# Antibody mutations against a YlbE-like protein from Aeribacillus

The target is a YlbE-like protein from Aeribacillus, possibly a single domain of it. Its binding site is largely helical, mixing nonpolar side chains with acidic ones. The structures and binding effects described here all come from computation, and none has been measured.

Target sequence: MRKDLYLYIQQNPLLKQYIREKPYWYRTLTRHPEFLEKMEISMANDYYLTLPHKIEKFSNSIQMMSMMLAMLQAFREN

Starting antibody Fv: VH: EVKLVESEGGLVQPGSSMKFSCTASGFVFFLAYMAWVRQVPGKGLEWVANINADGNEIDYLDSLKSRFIISRDNAKNILYLQMSSLKSEDTATYYCARIMYNGAFEYWGQGTTLTVSS VL: DIVMTQSQKFMSTSVGDRVSVTCKASQNIDDELAWYQQKPGQSPKALIYSASSRASGVPDRFTGSGSGTDFTLTINNVQSEDLAYFCQQVTSPPRTFGGGTKLEIK

Predicted structure:
Amino acid sequence: MRKDLYLYIQQNPLLKQYIREKPYWYRTLTRHPEFLEKMEISMANDYYLTLPHKIEKFSNSIQMMSMMLAMLQAFREN
Amino acid sequence: EVKLVESEGGLVQPGSSMKFSCTASGFVFFLAYMAWVRQVPGKGLEWVANINADGNEIDYLDSLKSRFIISRDNAKNILYLQMSSLKSEDTATYYCARIMYNGAFEYWGQGTTLTVSS
Amino acid sequence: DIVMTQSQKFMSTSVGDRVSVTCKASQNIDDELAWYQQKPGQSPKALIYSASSRASGVPDRFTGSGSGTDFTLTINNVQSEDLAYFCQQVTSPPRTFGGGTKLEIK
């Protein structure tokens, strides 16, 4: 994996956790760094978020923020 | 599928204030580092400011930092640029851009034009 | 601040030619340089990142080279009129752009 891509992932707690849970992304991003956005969307879907087009159309913005904040809290606490 | 849409520009007088918004879709906005870039007529591209994902790391072009404020609303997927004490030299097309992990600005809005003239 | 210099503001060329656009940084930036293309009335489009890596969907007729302070974008088989090319250092704020190089196609 490119060093700049690795650092980016390690600096983002959600991405860091997700790639640890789904380690096949290490190989995928080594071969296809352009798939980072696909991993980000996949993480959002797996962790409490709807498909990217729902995120785009955002009548659900407050709901998504609440879900993501709750998920971040869960990862910081035991 | 990635889309960045800047709010409508305008014509304002010197000393006025203006706020641009940029609505983002097609990517996970709260993970993205974002920037504003402007293009002044007769000059090239000028980097204005950047903001990290959670908004706690912000950089400005030194000449603008007293007058311009970048901010973001991750709940609404909106990036902002608040501009005050506008001068004629601030006349430009303003672009919203996403900064990728490699530092490149891969996604750009269509741009919005600010004209500061008396 | 890191100054990015594109010494040629205009370059005359013809469709099908090979053209080299140069960019010089005022200090070492390793490979942390991006290249952009801009058509009149359009926003910039990323071509090259990390000095030599093509952005997604960019044809292989665009190649980037160089490191440190001297960088080159090579364009094979030139195809369009009135295109501008900009370099950008992405090492540190302010993330300055070069002044641009405009191709004038006969």
């Amino acid at each position: 994996m490119r060093k700049d891509l690795y650092l980016y992932i390690q600096q983002n707690p959600l991405l860091k956790q997700y790639i640890r849970e789904k380690p096949y992304w290490y190989r995928t991003l080594t071969r296809h760094p352009e798939f980072l956005e696909k991993m980000e969307i996949s993480m959002a879907n797996d962790y409490y978020l709807t498909l990217p087009h729902k995120i785009e159309k955002f009548s659900n913005s407050i709901q998504m923020m609440s879900m993501m904040l709750a998920m971040l809290q869960a990862f910081r606490e035991n | 599928e990635v889309k960045l849409v800047e709010s409508e520009g305008g014509l304002v007088q010197p000393g006025s204030s203006m706020k641009f918004s940029c609505t983002a879709s097609g990517f996970v906005f709260f993970l993205a580092y974002m920037a504003w870039v402007r293009q002044v007529p007769g000059k090239g591209l000028e980097w204005v400011a950047n903001i990290n994902a959670d908004g706690n790391e912000i950089d400005y072009l030194d000449s603008l930092k007293s007058r311009f404020i970048i901010s973001r609303d991750n709940a609404k997927n909106i990036l902002y640029l608040q501009m005050s004490s506008l001068k004629s030299e601030d006349t430009a097309t303003y672009y919203c851009a996403r900064i990728m992990y490699n530092g490149a600005f891969e996604y750009w809005g269509q741009g919005t034009t600010l004209t500061v003239s008396s | 601040d890191i100054v990015m210099t594109q010494s040629q503001k205009f370059m005359s060329t013809s469709v099908g030619d090979r053209v080299s656009v140069t960019c010089k940084a005022s200090q070492n930036i390793d490979d942390e340089l991006a290249w952009y293309q801009q058509k009149p009335g359009q926003s910039p489009k990323a071509l090259i990142y990390s000095a030599s890596s093509r952005a997604s969907g960019v044809p292989d007729r665009f190649t980037g080279s160089g490191s440190g302070t001297d960088f080159t974008l090579t364009i094979n088989n030139v195809q369009s009129e009135d295109l501008a090319y900009f370099c950008q250092q992405v090492t540190s704020p302010p993330r300055t752009f070069g002044g641009g190089t405009k191709l004038e196609i006969k």

Binder residues carry H: for the heavy chain or L: for the light chain, and target residues have no prefix. Numbering runs sequentially along each chain. Each mutant is made from, and compared with, the incumbent, meaning the best design so far.

## CDR-H2 and CDR-H1

H:D54N removes a charge from a CDR-H2 residue with no steady target contact. The mutation is predicted to be neutral, and the starting design stays. The mutant cannot be placed with confidence, so its contacts are unknown.

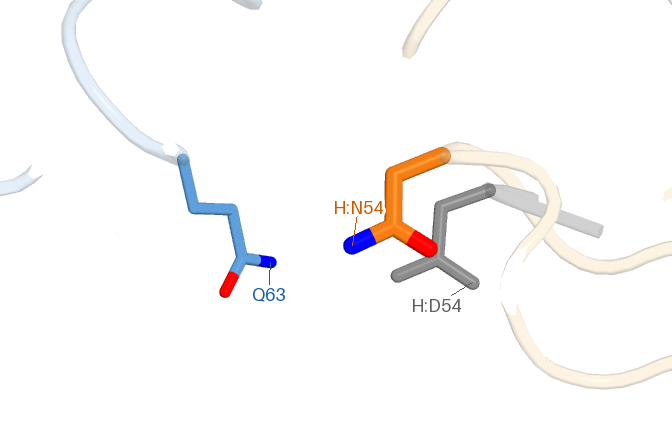
H:D54N near Q63, with the old side chain gray, the new one orange and target residues blue. Only one of the repeated predictions is pictured each time, with dashes for its possible hydrogen bonds; some don't hold up in repeat predictions, and the text doesn't count them.

H:F27L replaces a CDR-H1 ring that only grazes I55. Predicted binding hardly moves, and the mutation is left behind. This pose is also uncertain, but the ring may have had little to contribute.

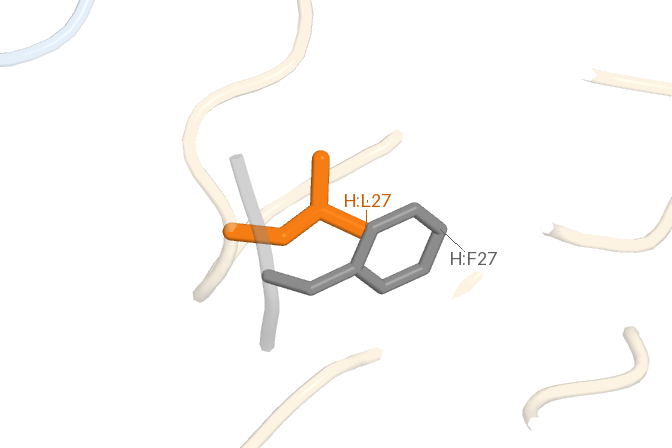
H:F27L, with no target residue close enough to draw.

H:L31V shortens a CDR-H1 residue that rests against L15 and E40 and hydrogen-bonds to Y8 through its backbone. The mutant is expected to be a much stronger binder and becomes the incumbent. Valine keeps those contacts while the pose shifts, bringing H:V28 against F75, H:F30 against M43 and H:Y33 against Y8. The smaller side chain probably lets the whole loop seat better.

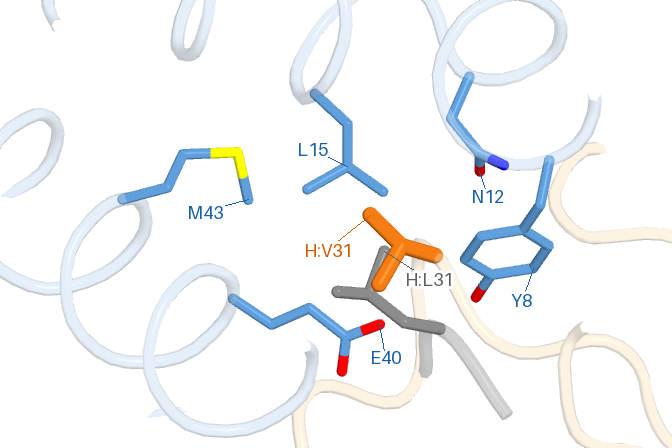
H:L31V among Y8, N12, L15, E40 and M43.

## The acidic patch and its neighbors

H:E106K reverses the charge of a CDR-H3 residue lying close to the acidic E37. It is predicted to improve binding and is carried forward. The lysine forms a salt bridge with E37, so the likely explanation is that attraction has replaced repulsion.

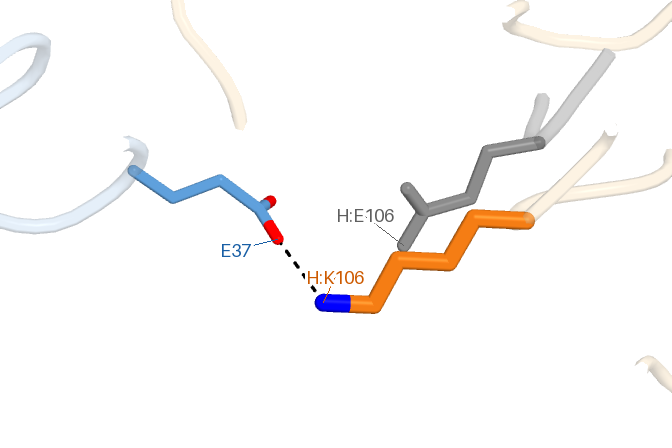
H:E106K beside E37.

H:F27W, H:V28W and H:K106H come together. In the incumbent, H:F27 brushes F75, H:V28 lies against E40, I41, A44 and F75, and H:K106 pairs with E37. The combination is predicted to be strongly deleterious and is dropped.

In a shifted pose, H:W27 reaches A44, A74, F75 and N78, but H:W28 scarcely meets E40 and H:H106 has no steady partner. H:V31 gains L14, while H:F30 loses M43 and L72. Crowding in CDR-H1 and the missing salt bridge are both plausible causes and cannot be separated.

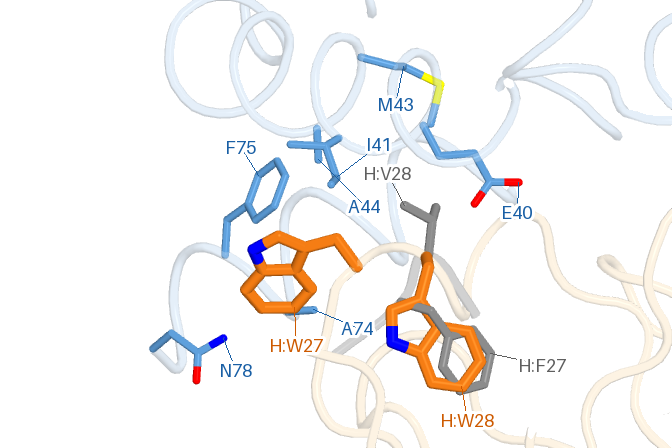
H:F27W and H:V28W near E40, I41, A44, A74, F75 and N78.

## The aromatic and nonpolar contacts

H:Y101Q removes the CDR-H3 ring that sits against R2, D4, L5, Y8 and L36. It is predicted to impair binding severely and is not kept. Glutamine reaches all of these except R2, while H:S25, H:V28 and H:F30 lose contacts with N78, F75 and L72, respectively. A flexible polar chain probably fills this surface less well than a flat ring.

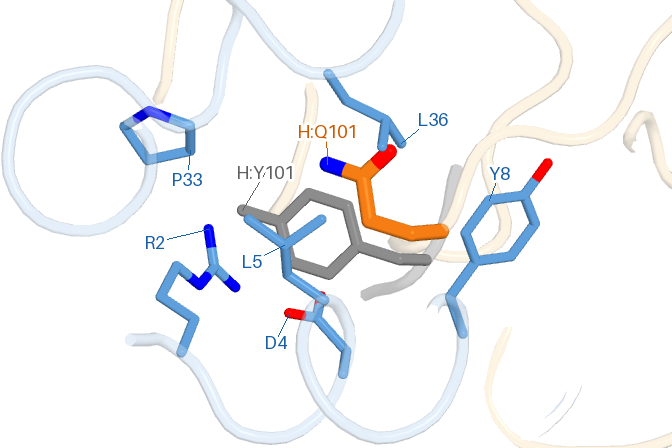
H:Y101Q among R2, D4, L5, Y8, P33 and L36.

The next mutant combines H:F30W, H:Y101F and H:K106H. These alter the CDR-H1 contact with L14, M43, M71 and L72, the tyrosine beside Y8, and the salt bridge to E37. A much weaker binder is expected, so the incumbent stands.

H:W30 trades L72 for A44, H:F101 trades R2 for P33, and histidine again fails to engage E37. Elsewhere, contacts with M71, F75 and N78 are lost. Histidine is mostly uncharged at neutral pH, making it a suspect, but no mutation here is tested alone.

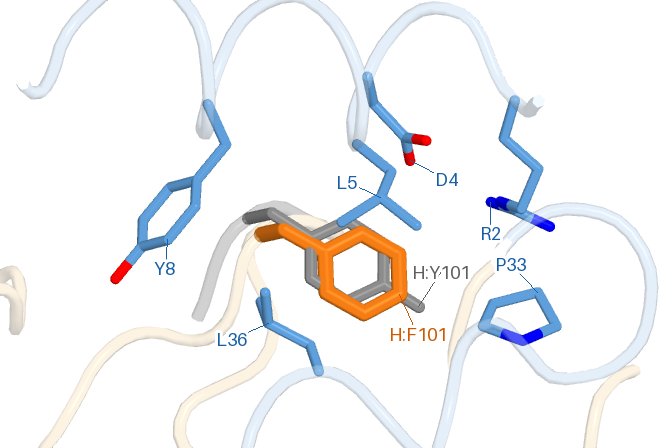
H:Y101F among R2, D4, L5, Y8, P33 and L36.

H:V28Q puts a longer, polar side chain where valine meets E40, I41, A44 and F75. The change is predicted to be harmful and is set aside. Glutamine loses F75, H:F30 loses L72, and the framework residues H:S25 and H:N74 leave N78 and M71. Like the tryptophan mutant, this suggests that a compact nonpolar residue fits best.

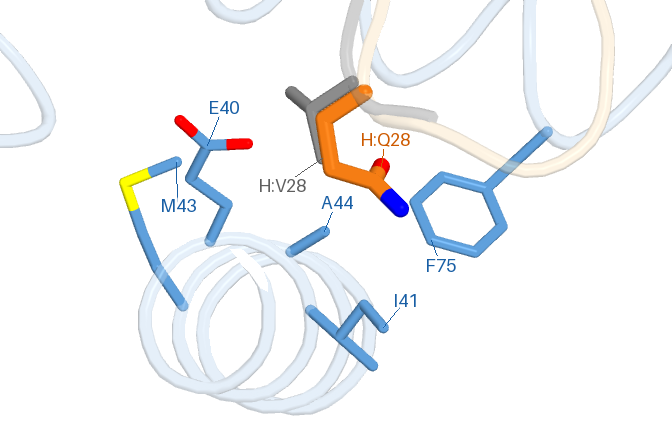
H:V28Q near E40, I41, M43, A44 and F75.

H:Y101W enlarges the ring that contacts R2, D4, L5, Y8 and L36. This mutant is expected to be a weaker binder and is not adopted. Tryptophan keeps every partner and adds P33, although the framework residue H:N77 parts from A74. The contacts do not readily explain the decline, and the larger ring may simply fit less comfortably.

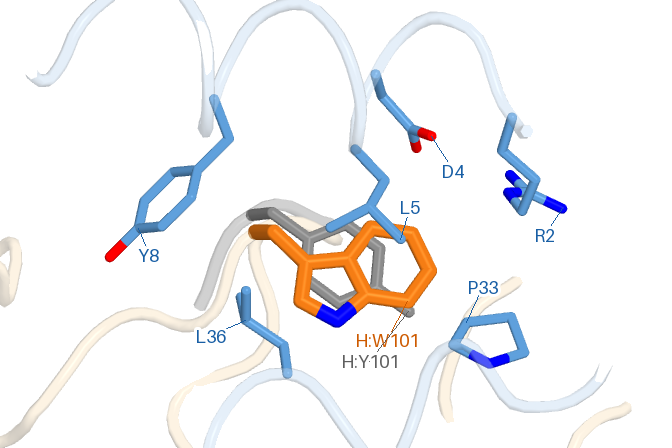
H:Y101W among R2, D4, L5, Y8, P33 and L36.

H:Y101T puts a short, hydroxyl-bearing side chain on that same surface. It is predicted to be very harmful, and tyrosine stays. Threonine hydrogen-bonds to D4 and still touches Y8, but loses R2, L5 and L36, and H:N77 again leaves A74. The new bond apparently cannot repay the lost packing. Taken together, these variants suggest that the site prefers tyrosine's particular size and shape.

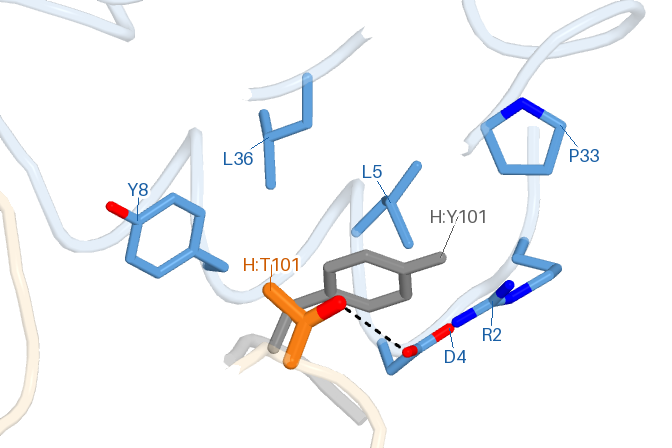
H:Y101T among R2, D4, L5, Y8, P33 and L36.

H:F30Y, H:N102Y and L:P93L are introduced together. H:F30 rests on L14, M43, M71 and L72, H:N102 in CDR-H3 skims R2 and D4, and L:P93 in CDR-L3 has no steady contact. The set is predicted to be beneficial, and all three pass into the new incumbent.

H:Y30 keeps L14, M43 and M71, H:Y102 still only skims its neighbors, and L:L93 remains unengaged. The framework residue H:A75 gains Q73, while H:S25, H:V28 and H:N74 lose N78, F75 and M71. These contacts offer no clear reason for the gain, and no single mutation can be credited.

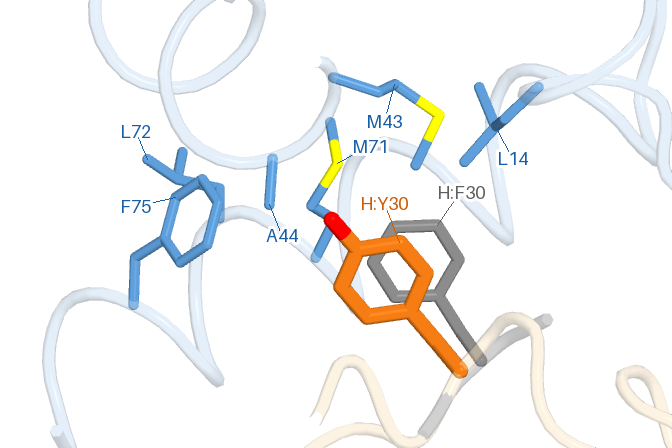
H:F30Y near L14, M43, A44, M71, L72 and F75.

## CDR-L3

L:R95Y exchanges a charge for an aromatic ring at a position without steady target contact. No real change in binding is predicted, and the incumbent remains. Tyrosine finds no partner either, probably because the position is too far from the target.

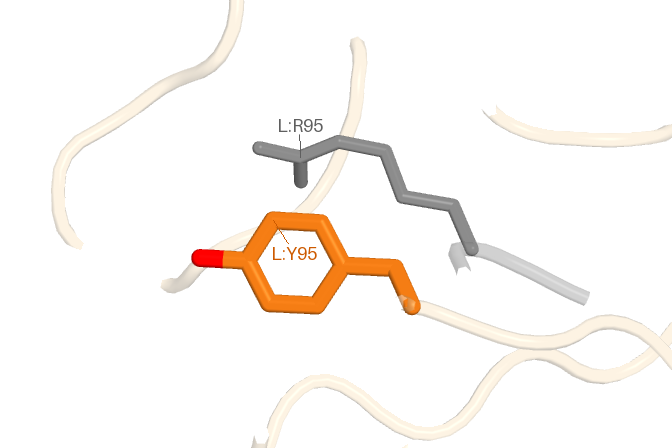
L:R95Y, with no target residue within drawing range.

L:T91Y enlarges another CDR-L3 residue that does not engage the target. It is predicted to be harmless but brings no gain, so it is not retained. Even the longer side chain makes no lasting contact, suggesting that this loop contributes little directly.

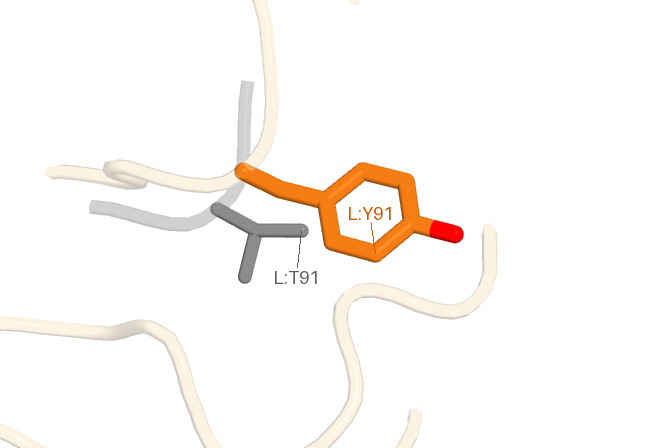
L:T91Y, with no target residue near enough to show.

## Polar contacts of CDR-H3 and CDR-H2

H:R98S removes a CDR-H3 arginine that forms salt bridges with E37 and E40 and a hydrogen bond with Y8. Binding is predicted to be greatly impaired, and arginine stays. No reliable pose emerges for the mutant. Serine is short and uncharged, so it presumably cannot replace that network.

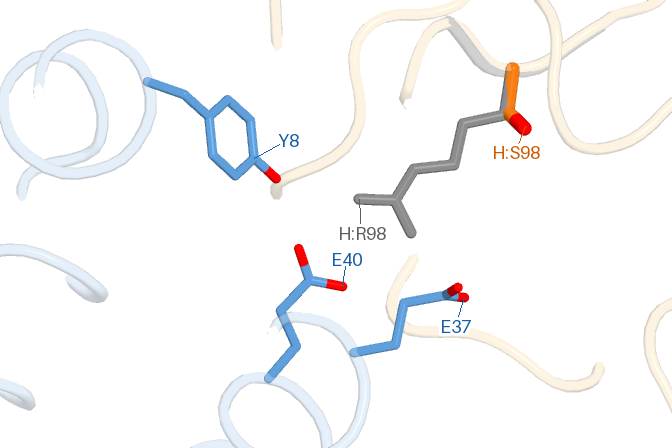
H:R98S laid onto the incumbent's pose, beside Y8, E37 and E40.

H:Y107H changes a CDR-H3 ring that both leans on E37 and hydrogen-bonds to it. The predicted effect is neutral, and the incumbent is unchanged. Histidine preserves both interactions, which suggests that either polar ring can serve.

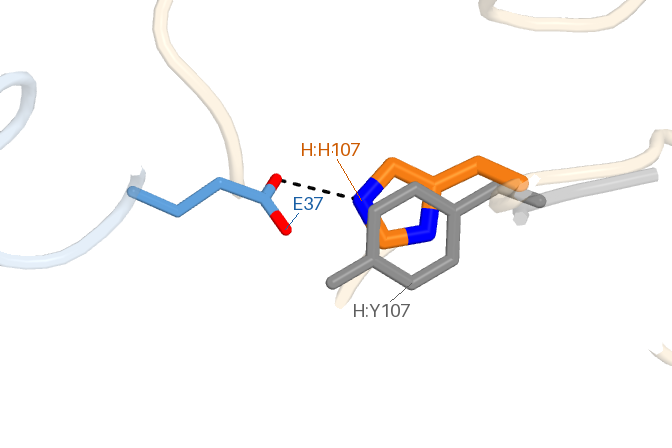
H:Y107H beside E37.

H:D54N returns in a different setting, since the incumbent's aspartate now hydrogen-bonds to Q63. The mutant is expected to bind about equally well and is not taken forward. Asparagine keeps the bond, although H:A75 loses Q73. A neutral glutamine can pair with either side chain, so the charge seems unnecessary.

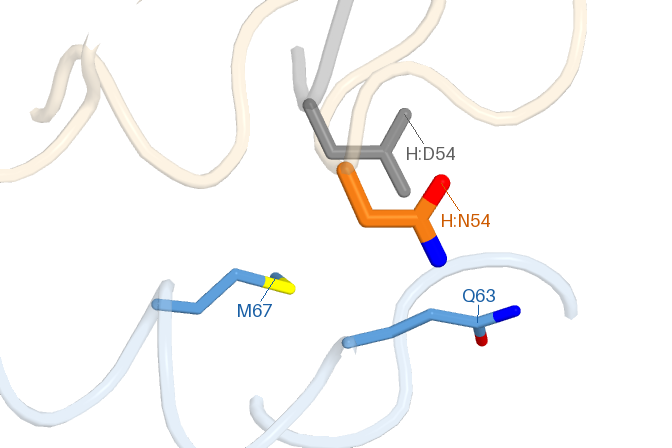
H:D54N near Q63 and M67.

H:Y102R places a positive charge where tyrosine lightly touches R2 and D4. The mutation is predicted to be strongly deleterious and is discarded. The arginine ends up close to R2. H:V31 gains M43, but the hydrogen bonds from H:Y33 to Q11 and from L:S50 to R2 disappear. Repulsion from R2 is the likely cause, as both uncharged residues seen here are accommodated.

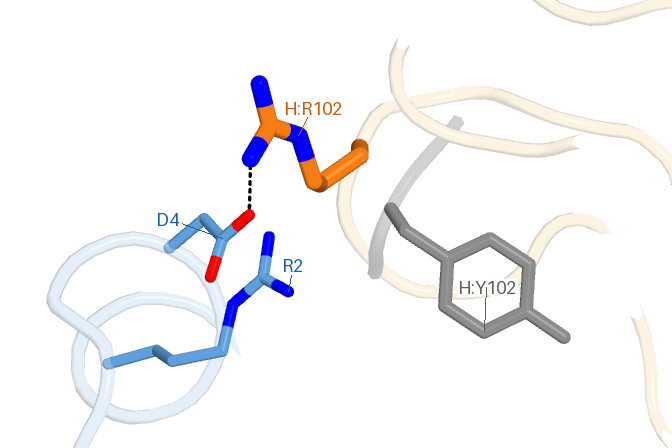
H:Y102R beside R2 and D4.

## What the target wants from a binder

The best design overall carries H:F30Y, H:L31V, H:N102Y, H:E106K and L:P93L. It is expected to be a much stronger binder than the starting Fv, and its interface is modelled with confidence.

Final sequence: VH: EVKLVESEGGLVQPGSSMKFSCTASGFVFYVAYMAWVRQVPGKGLEWVANINADGNEIDYLDSLKSRFIISRDNAKNILYLQMSSLKSEDTATYYCARIMYYGAFKYWGQGTTLTVSS VL: DIVMTQSQKFMSTSVGDRVSVTCKASQNIDDELAWYQQKPGQSPKALIYSASSRASGVPDRFTGSGSGTDFTLTINNVQSEDLAYFCQQVTSLPRTFGGGTKLEIK

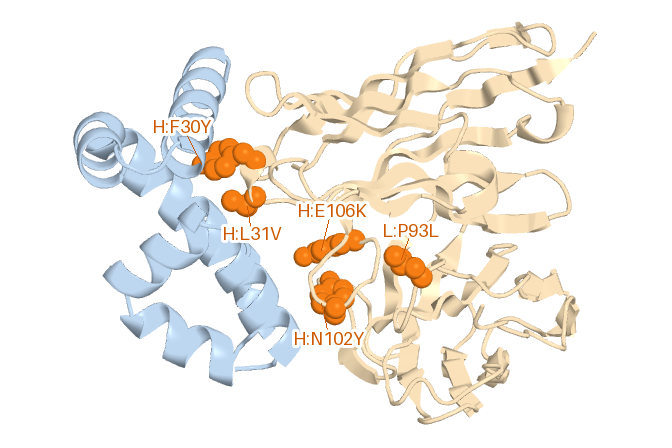
The final complex, with the target pale blue, the binder pale orange and side chains that differ from the start as orange spheres.

The predictions favor an interface carried by CDR-H3 and CDR-H1. The acidic patch calls for positive charge, with H:R98 bridging E37 and E40 and H:K106 pairing with E37. A hydrogen-bonding ring at H:107 and packing from H:M100 complete that contact. The surface around L5, Y8 and L36 prefers H:Y101 to every replacement tried.

In CDR-H1, the predictions favor compact valines at H:28 and H:31. The best design also sets H:Y30 against L14, M43 and M71, and H:Y33 against Y8 and Q11. H:54 accepts aspartate or asparagine, and the single mutations in CDR-L3 offer no predicted gain.

The changes to avoid are an acid at H:106, loss of H:R98, a long or bulky side chain at H:28, and arginine at H:102. Positive charge is favored where it faces E37 and E40, and disfavored beside R2.